A nanobody against a DUF1311 protein from Sinirhodobacter populi

The target is a DUF1311 domain-containing protein from the bacterium Sinirhodobacter populi, and the binder is a nanobody.

Target sequence: MERLRWPDCPPAPDPVESCLAQIDRACREIAFCELADVIAGSRITALRKALSHCREEERRDTGAGDLDSRTVEAELASLEQTLPLEQAYRADQRDLAIARLTEAQNRLRGGCTAEAEMNETLKSRVRAALTISAAEMVAISRDRAVARVAQIW

Starting nanobody: QVQLQESGGGLVQAGGSLRLSCAASGSISSIVRMGWYRQAPGKQRELLASISNGGRTPYADSVKDRFTISRDNAKNTVYLQINSLKPEDTAVYYCNSLQEVSPFGFGGYWGQGTQVTVSS

Predicted structure:
């Protein structure tokens, strides 16, 4: 007797793996927010240095090429005016990412009671994910972002 | 390509109120935050309040007990209710929209401004 079998459905995503993926995504979002803030600050620093350079060249009456201090000054002023709005946007994104991290950790804590059924690798990943502090993740991400931007020369 | 049109300014007596409007048109789907600024003569432009797509509304300390920012999504319009007005509030009020143009880059558009004059 030969019967045509329906293809096996793909297994439903493991609730533990789903929570771990959500935690990982939230941490990447936090890291992105910190990097974006550091990059914005480095842009202002670079423009301030360029402005100082342009003014020194004008003082020495040597003439800079295609860029003068008025052009650099206008760009800096424009960026400084919009920066508070950019910072508010990044603060919102950071808060959302932290909330997602906390929510996913709570679901993992509350929904994963069969810990004895998990292999040791998965148990280790769950323990690590539940020990992530949002405040520590922000601080570590900030330090990494500062180091990355400092390597750009 | 976003156009911002402010309205609602005018002359008002101290203690009075105004509601400023900022209607956004054009490529508005990329807007991530809108803000209200003001600029008094001889002073730098300052951010007063902003509103996110999610409805978060931070305020400058100097105005947080008198000003309220709100949004009507159906009209793509952001409002600034300004109460208990003082002569020090006399300024041109500007709307700004912030667009995310790349993961690390923003564009911004300004309205033309609306004059608020508060008489004593």
């Amino acid at each position: 007797m030969e019967r045509l079998r329906w293809p096996d459905c793909p297994p439903a995503p493991d609730p533990v793996e789903s929570c771990l993926a959500q935690i990982d995504r939230a941490c990447r979002e936090i890291a992105f927010c910190e990097l974006a803030d550091v990059i914005a600050g480095s842009r202002i620093t670079a423009l301030r240095k360029a402005l100082s350079h342009c003014r020194e060249e004008e003082r020495r009456d040597t003439g800079a090429g295609d860029l003068d201090s008025r052009t650099v000054e206008a760009e800096l002023a424009s960026l400084e005016q919009t920066l508070p709005l950019e910072q508010a946007y990044r603060a919102d994104q950071r808060d959302l990412a932290i909330a997602r991290l906390t929510e996913a950790q709570n679901r993992l804590r509350g929904g994963c009671t069969a810990e004895a059924e998990m292999n040791e690798t998965l148990k280790s990943r769950v323990r690590a994910a539940l020990t992530i502090s949002a405040a520590e993740m922000v601080a570590i991400s900030r330090d990494r972002a500062v180091a990355r931007v400092a390597q750009i020369w | 390509q976003v156009q911002l049109q402010e309205s609602g300014g005018g002359l008002v007596q101290a203690g009075g109120s105004l509601r400023l409007s900022c209607a956004a048109s054009g490529s508005i789907s990329s807007i991530v935050r809108m803000g209200w600024y003001r600029q008094a003569p001889g002073k730098q432009r300052e951010l007063l309040a902003s509103i996110s797509n999610g409805g978060r509304t931070p305020y400058a300390d100097s105005v947080k007990d008198r000003f309220t920012i709100s949004r009507d999504n159906a009209k793509n319009t952001v409002y600034l209710q300004i109460n208990s007005l003082k002569p020090e509030d006399t300024a041109v009020y500007y709307c700004n929209s912030l667009q995310e143009v790349s993961p690390f880059g923003f564009g911004g558009y300004w309205g033309q401004g609306t004059q608020v004059t508060v008489s004593s």

Residues are numbered sequentially along each chain, without an antibody numbering scheme. The target's site is helical. It includes a hydrophobic patch formed by F32, L35, A36 and I39, and a stretch from Q81 to L96 where L85 and Y89 lie among the charged E86, R90, D92 and D95. All structures and effects described here are computed predictions, untested by experiment.

Each mutant is built on and compared with the template, the best design so far. Mutations always refer to the nanobody.

With L98A+F104Y+F106W in CDR3, predicted binding is far weaker than for the starting template. No reliable pose emerges. In the template, L98 lies against target L85 and E86, F104 covers the hydrophobic patch, and F106 meets E86, Y89 and R90. Shrinking the leucine and enlarging both rings may spoil this fit, but the effects cannot be separated.

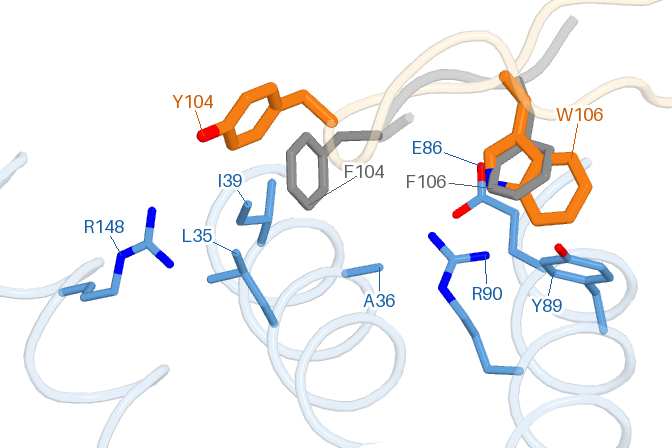
F104Y and F106W near target L35, A36, I39, E86, Y89 and R90, with old side chains gray, new ones orange and target residues blue. Here and below, any dashes link polar atoms that lie close in one sampled model; some don't hold up in repeat predictions, and the text doesn't count them.

Following S50G in CDR2, the nanobody is expected to bind much less tightly. The serine only grazes target L85 and A88, so its contacts hardly explain why the mutant finds no convincing pose. Glycine may loosen the local backbone.

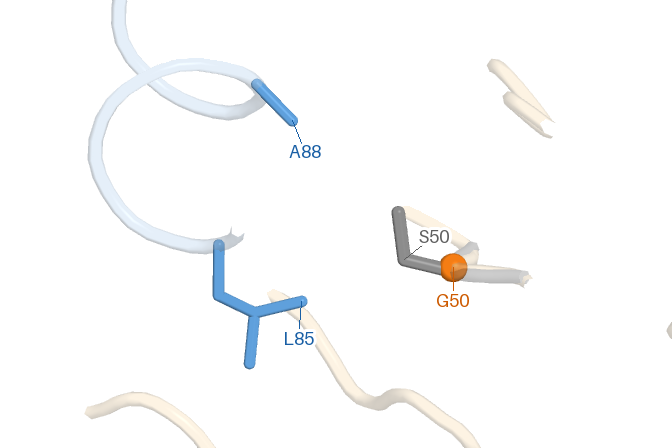
S50G laid onto the template's pose, beside target L85 and A88.

The modelled interface after R33D in CDR1 is far less stable. The arginine rests against target L85 and A88 and forms a salt bridge with D92. Aspartate would put a negative charge near that acid, a likely reason no dependable pose remains.

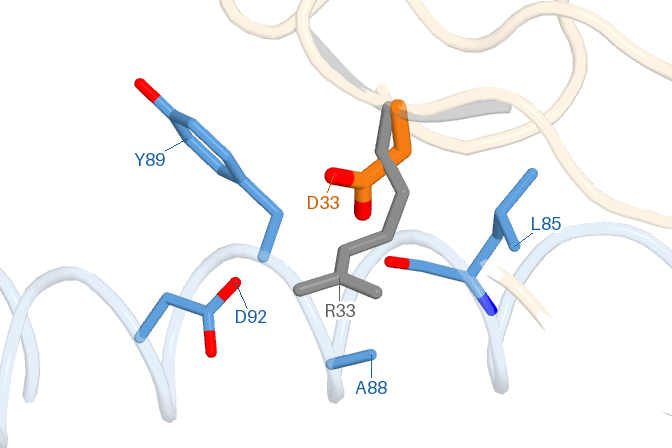
R33D laid onto the template's pose, with target L85, A88, Y89 and D92.

Under E100Q in CDR3, predicted affinity moves upward, and the mutant becomes the template. Glutamine keeps the glutamate's hydrogen bond and packing with target Y89 but gives up its salt bridge to R90. Contacts alone do not explain the gain; a neutral amide may cost less to withdraw from water.

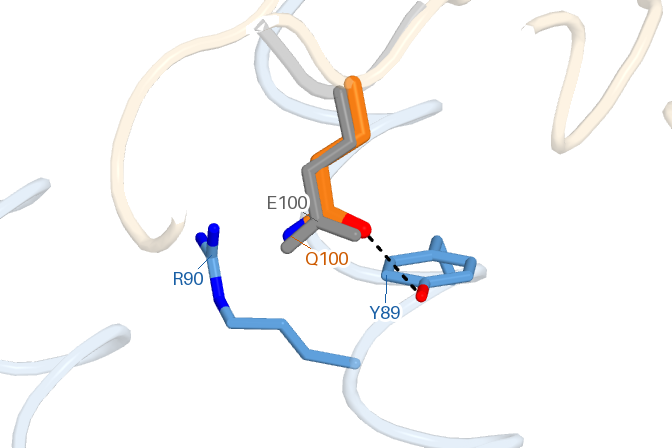
E100Q beside target Y89 and R90.

With R33K+R56H introduced, computed affinity falls. K33 preserves the salt bridge to target D92 and also reaches Y89. In CDR2, R56 pairs with both D92 and D95, whereas the shorter, largely neutral histidine hydrogen-bonds to D92 and misses D95. This may be the main cost, although binder Q100 also loses its hydrogen bond to Y89.

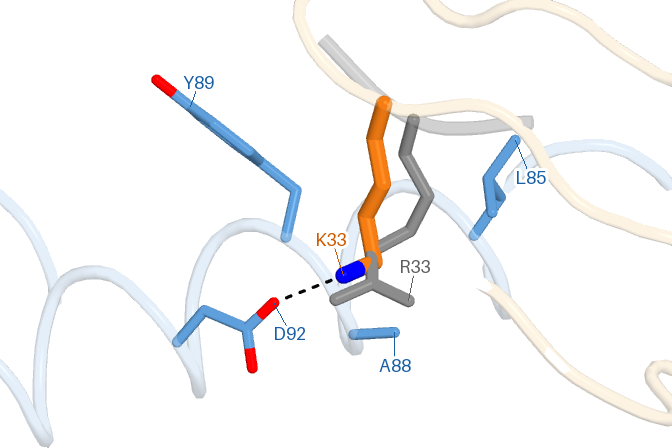
R33K among target L85, A88, Y89 and D92.

Applied to the template, R33V+F104M is predicted to favor binding, and both mutations are carried forward. V33 abandons the salt bridge for nonpolar contact with target L85 and Y89, while flexible M104 covers the same patch as phenylalanine. Binder S52 and the G54 backbone now hydrogen-bond to D92, and R56 touches A91. Removing the long arginine may let CDR2 take over D92, though neither mutation is tried alone.

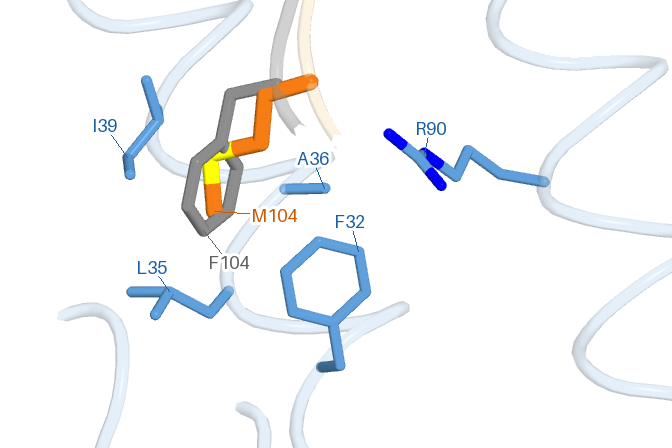
F104M with target F32, L35, A36, I39 and R90.

With S52A+R56D+L98I in place, modelled binding is far weaker, and no credible pose is found. Alanine removes the hydroxyl that bonds to target D92, aspartate brings a negative charge toward D92 and D95, and isoleucine changes the shape presented to L85 and E86. Repulsion is a plausible cause, but any of these could contribute.

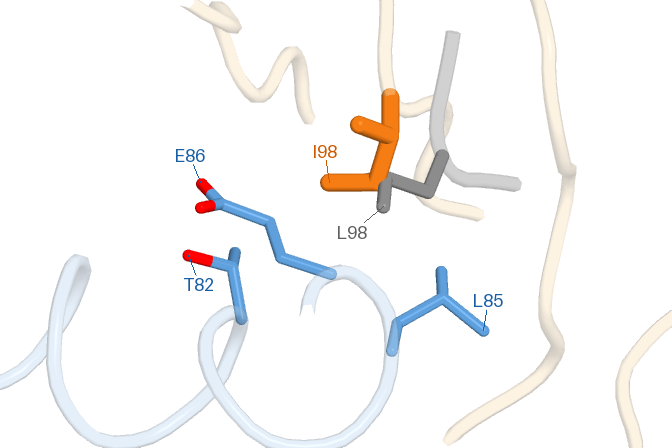
L98I near target T82, L85 and E86.

Following F106Q, the nanobody is predicted to bind less tightly. The ring lies against target E86 and Y89, while glutamine merely brushes E86. The pose shifts: binder V101 and P103 gain contacts, but G54 and Q100 lose their hydrogen bonds to D92 and Y89. The broad aromatic face appears to help hold the nanobody in register.

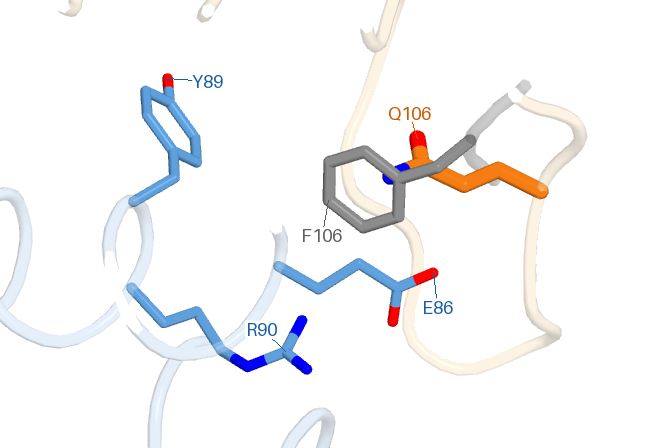
F106Q beside target E86, Y89 and R90.

The interface after G35T+R56K is predicted to be far less stable. T35, in CDR1, makes fuller contact with target L85, but binder V33 loses L85 and framework L47 loses P84, suggesting crowding. K56 retains the salt bridges to D92 and D95 yet lacks arginine's hydrogen bond to the A91 backbone. The bond from G54 to D92 also disappears.

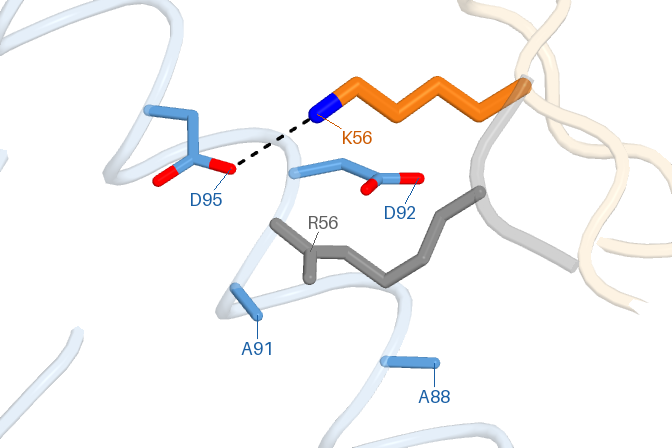
R56K with target A88, A91, D92 and D95.

Under R56K+L98V, expected affinity moves downward. Here lysine forms a salt bridge only with target D95 and again misses A91. V98 still touches L85 and E86, but elsewhere in CDR3, Q100 leaves Y89 and the P103 backbone loses its hydrogen bond to R90. Both lysine mutants hint that charge alone cannot replace arginine, though each carries another mutation.

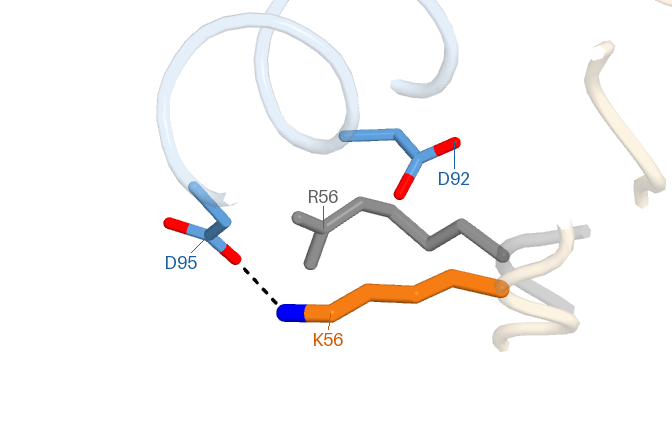
R56K near target D92 and D95, with the template laid onto the mutant's pose.

With R56S introduced, predicted affinity drops. Serine touches target D92 but forms no salt bridge and reaches neither A91 nor D95, and binder G54 loses its bond to D92. This single mutation points to the value of arginine's reach and charge.

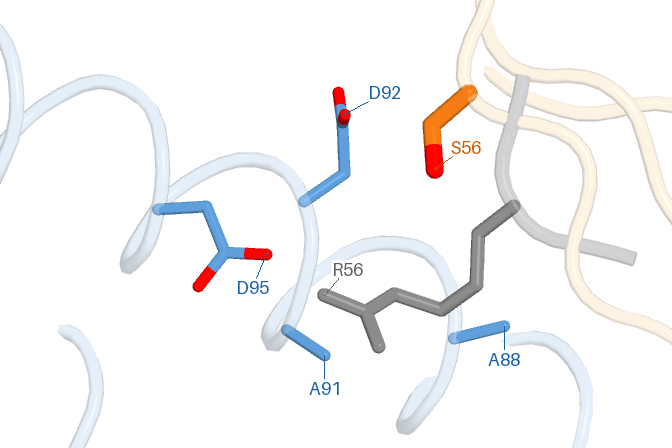
R56S with target A88, A91, D92 and D95.

N53T in CDR2 is roughly neutral for predicted binding, and the template is unchanged. Asparagine only skims target D92 and threonine makes no lasting contact, so little seems to be at stake in this pose.

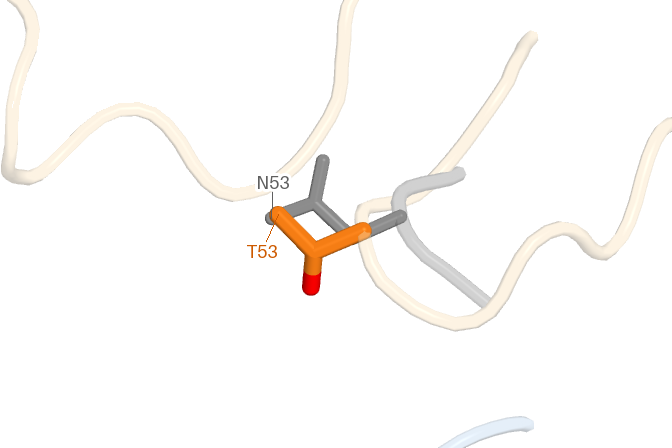
N53T, with no target residue close enough to be drawn.

With V32K+N96L+G107S in place, predicted binding is stronger, and this mutant becomes the template. K32, in CDR1, keeps valine's contact with target Y89. In CDR3, L96 reaches T82 as well as L85, a nonpolar surface that should suit leucine better than asparagine, while S107 makes no persistent contact. CDR2 also readjusts: S52 meets Y89, N53 hydrogen-bonds to Q93, and R56 trades its salt bridge with D92 for a backbone hydrogen bond. Binder Q100 lets go of Y89. The gain can be assigned only to the set.

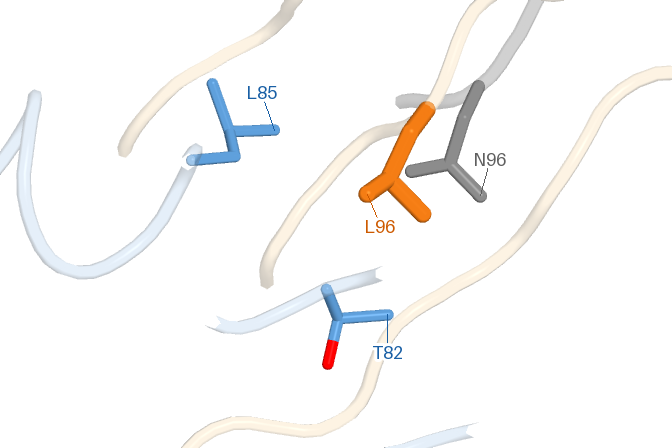
N96L beside target T82 and L85.

Following K32F, the nanobody is expected to bind less tightly. Phenylalanine still touches target Y89, and some contacts are gained, including R56's salt bridge to D92. However, binder Y37 loses L85, S52 loses Y89 and N53 loses Q93. The rigid ring may disturb the seating of its neighbors.

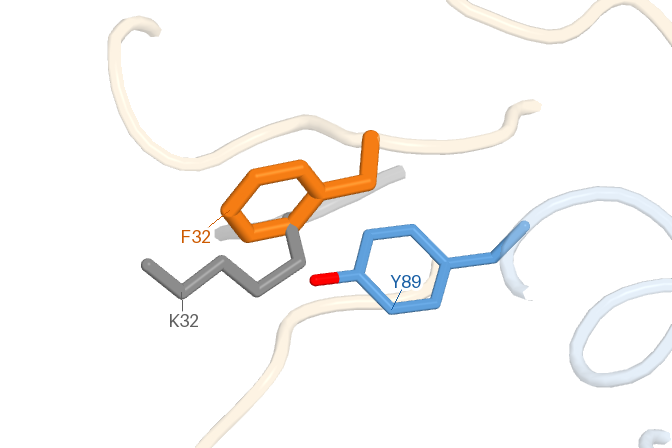
K32F against target Y89.

The computed interface after N53D+G54N+L96I is less stable. D53 gives up the hydrogen bond to target Q93 and adds negative charge near an acidic surface. N54 touches the target's L96, but backbone bonds to D92 vanish at both 54 and 56. Since I96 retains T82 and L85, the CDR2 mutations are the likelier cause.

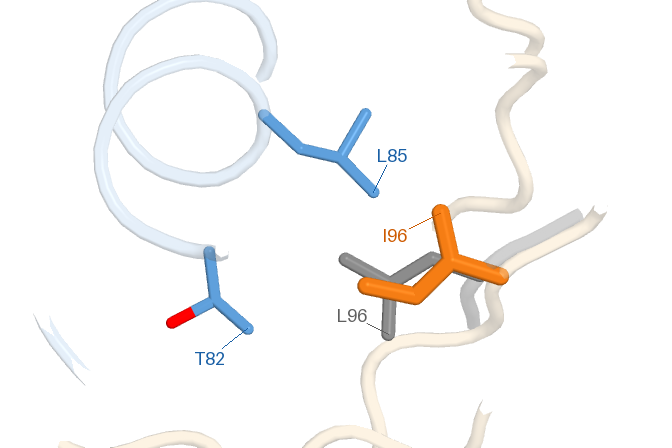
L96I beside target T82 and L85.

Under R56Y, predicted affinity declines. Tyrosine lies against target D92 but loses A91 and the salt bridge to D95. The hydrogen bonds made by binder N53 and G54 go too, so a large neutral side chain apparently cannot anchor the loop as arginine does.

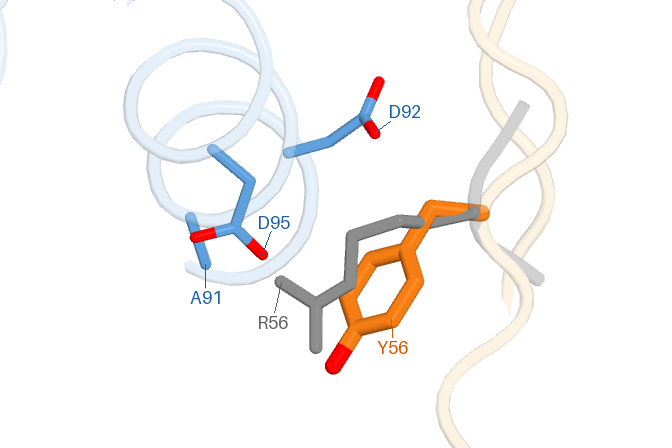
R56Y with target A91, D92 and D95.

With S52D+G54H+L96F introduced, modelled affinity falls sharply. D52 replaces a hydrogen bond to target D92 with a nearby like charge, which is probably costly. H54 touches the target's L96 but lacks glycine's backbone bond to D92, and N53 loses Q93. F96 keeps T82 and L85, though binder L47 parts from P84, so its bulk may also matter.

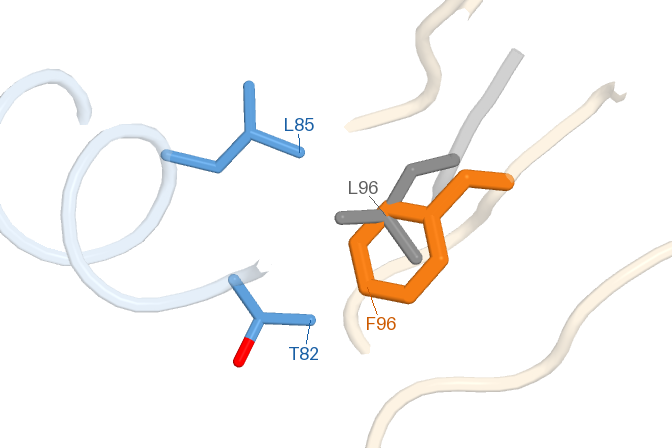
L96F beside target T82 and L85.

Applied to the template, S50V+N53Y+R56W is predicted to disfavor binding. V50 sits more fully against target L85 and A88, but Y53 loses Q93, W56 keeps only contact with D92, and G54 no longer bonds to that acid. The added nonpolar contact seems not to compensate for the lost polar network.

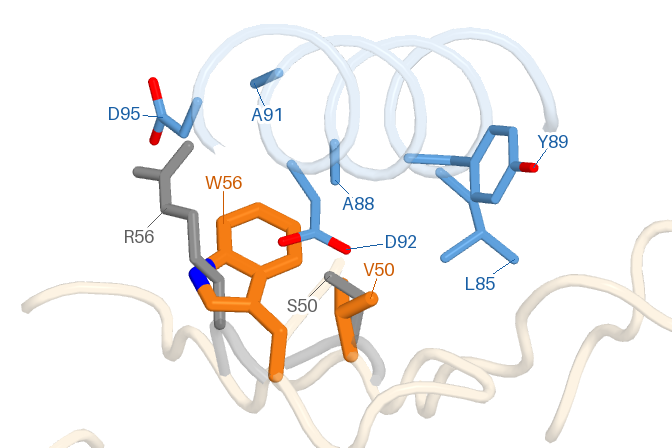
R56W and S50V with target L85, A88, Y89, A91, D92 and D95.

The best design overall carries V32K+R33V+N96L+E100Q+F104M+G107S. It is predicted to bind far better than the starting nanobody, and its interface is modelled with confidence.

Final nanobody: QVQLQESGGGLVQAGGSLRLSCAASGSISSIKVMGWYRQAPGKQRELLASISNGGRTPYADSVKDRFTISRDNAKNTVYLQINSLKPEDTAVYYCLSLQQVSPMGFSGYWGQGTQVTVSS

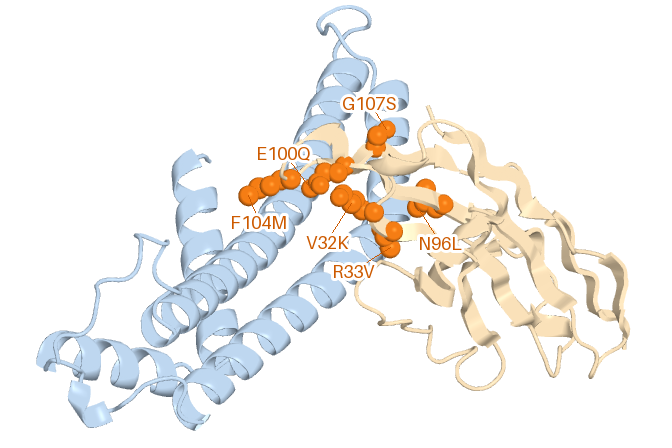
The final complex, with the target pale blue, the nanobody pale orange and side chains that differ from the start as orange spheres.

The predictions favor a binder that covers this target's nonpolar surfaces with side chains of fitting size. Target L85 is surrounded by binder V33, Y37, L47, L96 and L98, with Y37 also bonding to the Q81 backbone. Target Y89 is met by K32, V33, S52 and F106; lysine is preferred to phenylalanine at 32, and phenylalanine to glutamine at 106. Methionine at 104 suits the patch of target F32, L35, A36 and I39, and glutamine is preferred to glutamate at 100.

At target D92, Q93 and D95, the predictions favor a polar CDR2: S52 and N53 for side-chain hydrogen bonds, G54 for its backbone bond, and above all R56, since every mutant that replaces it fares worse. They argue against acidic residues facing this region, against glycine at 50, and, less certainly, against added bulk at 35 or 54. A salt bridge is not automatically worth keeping, as those from positions 33 and 100 prove dispensable in the models.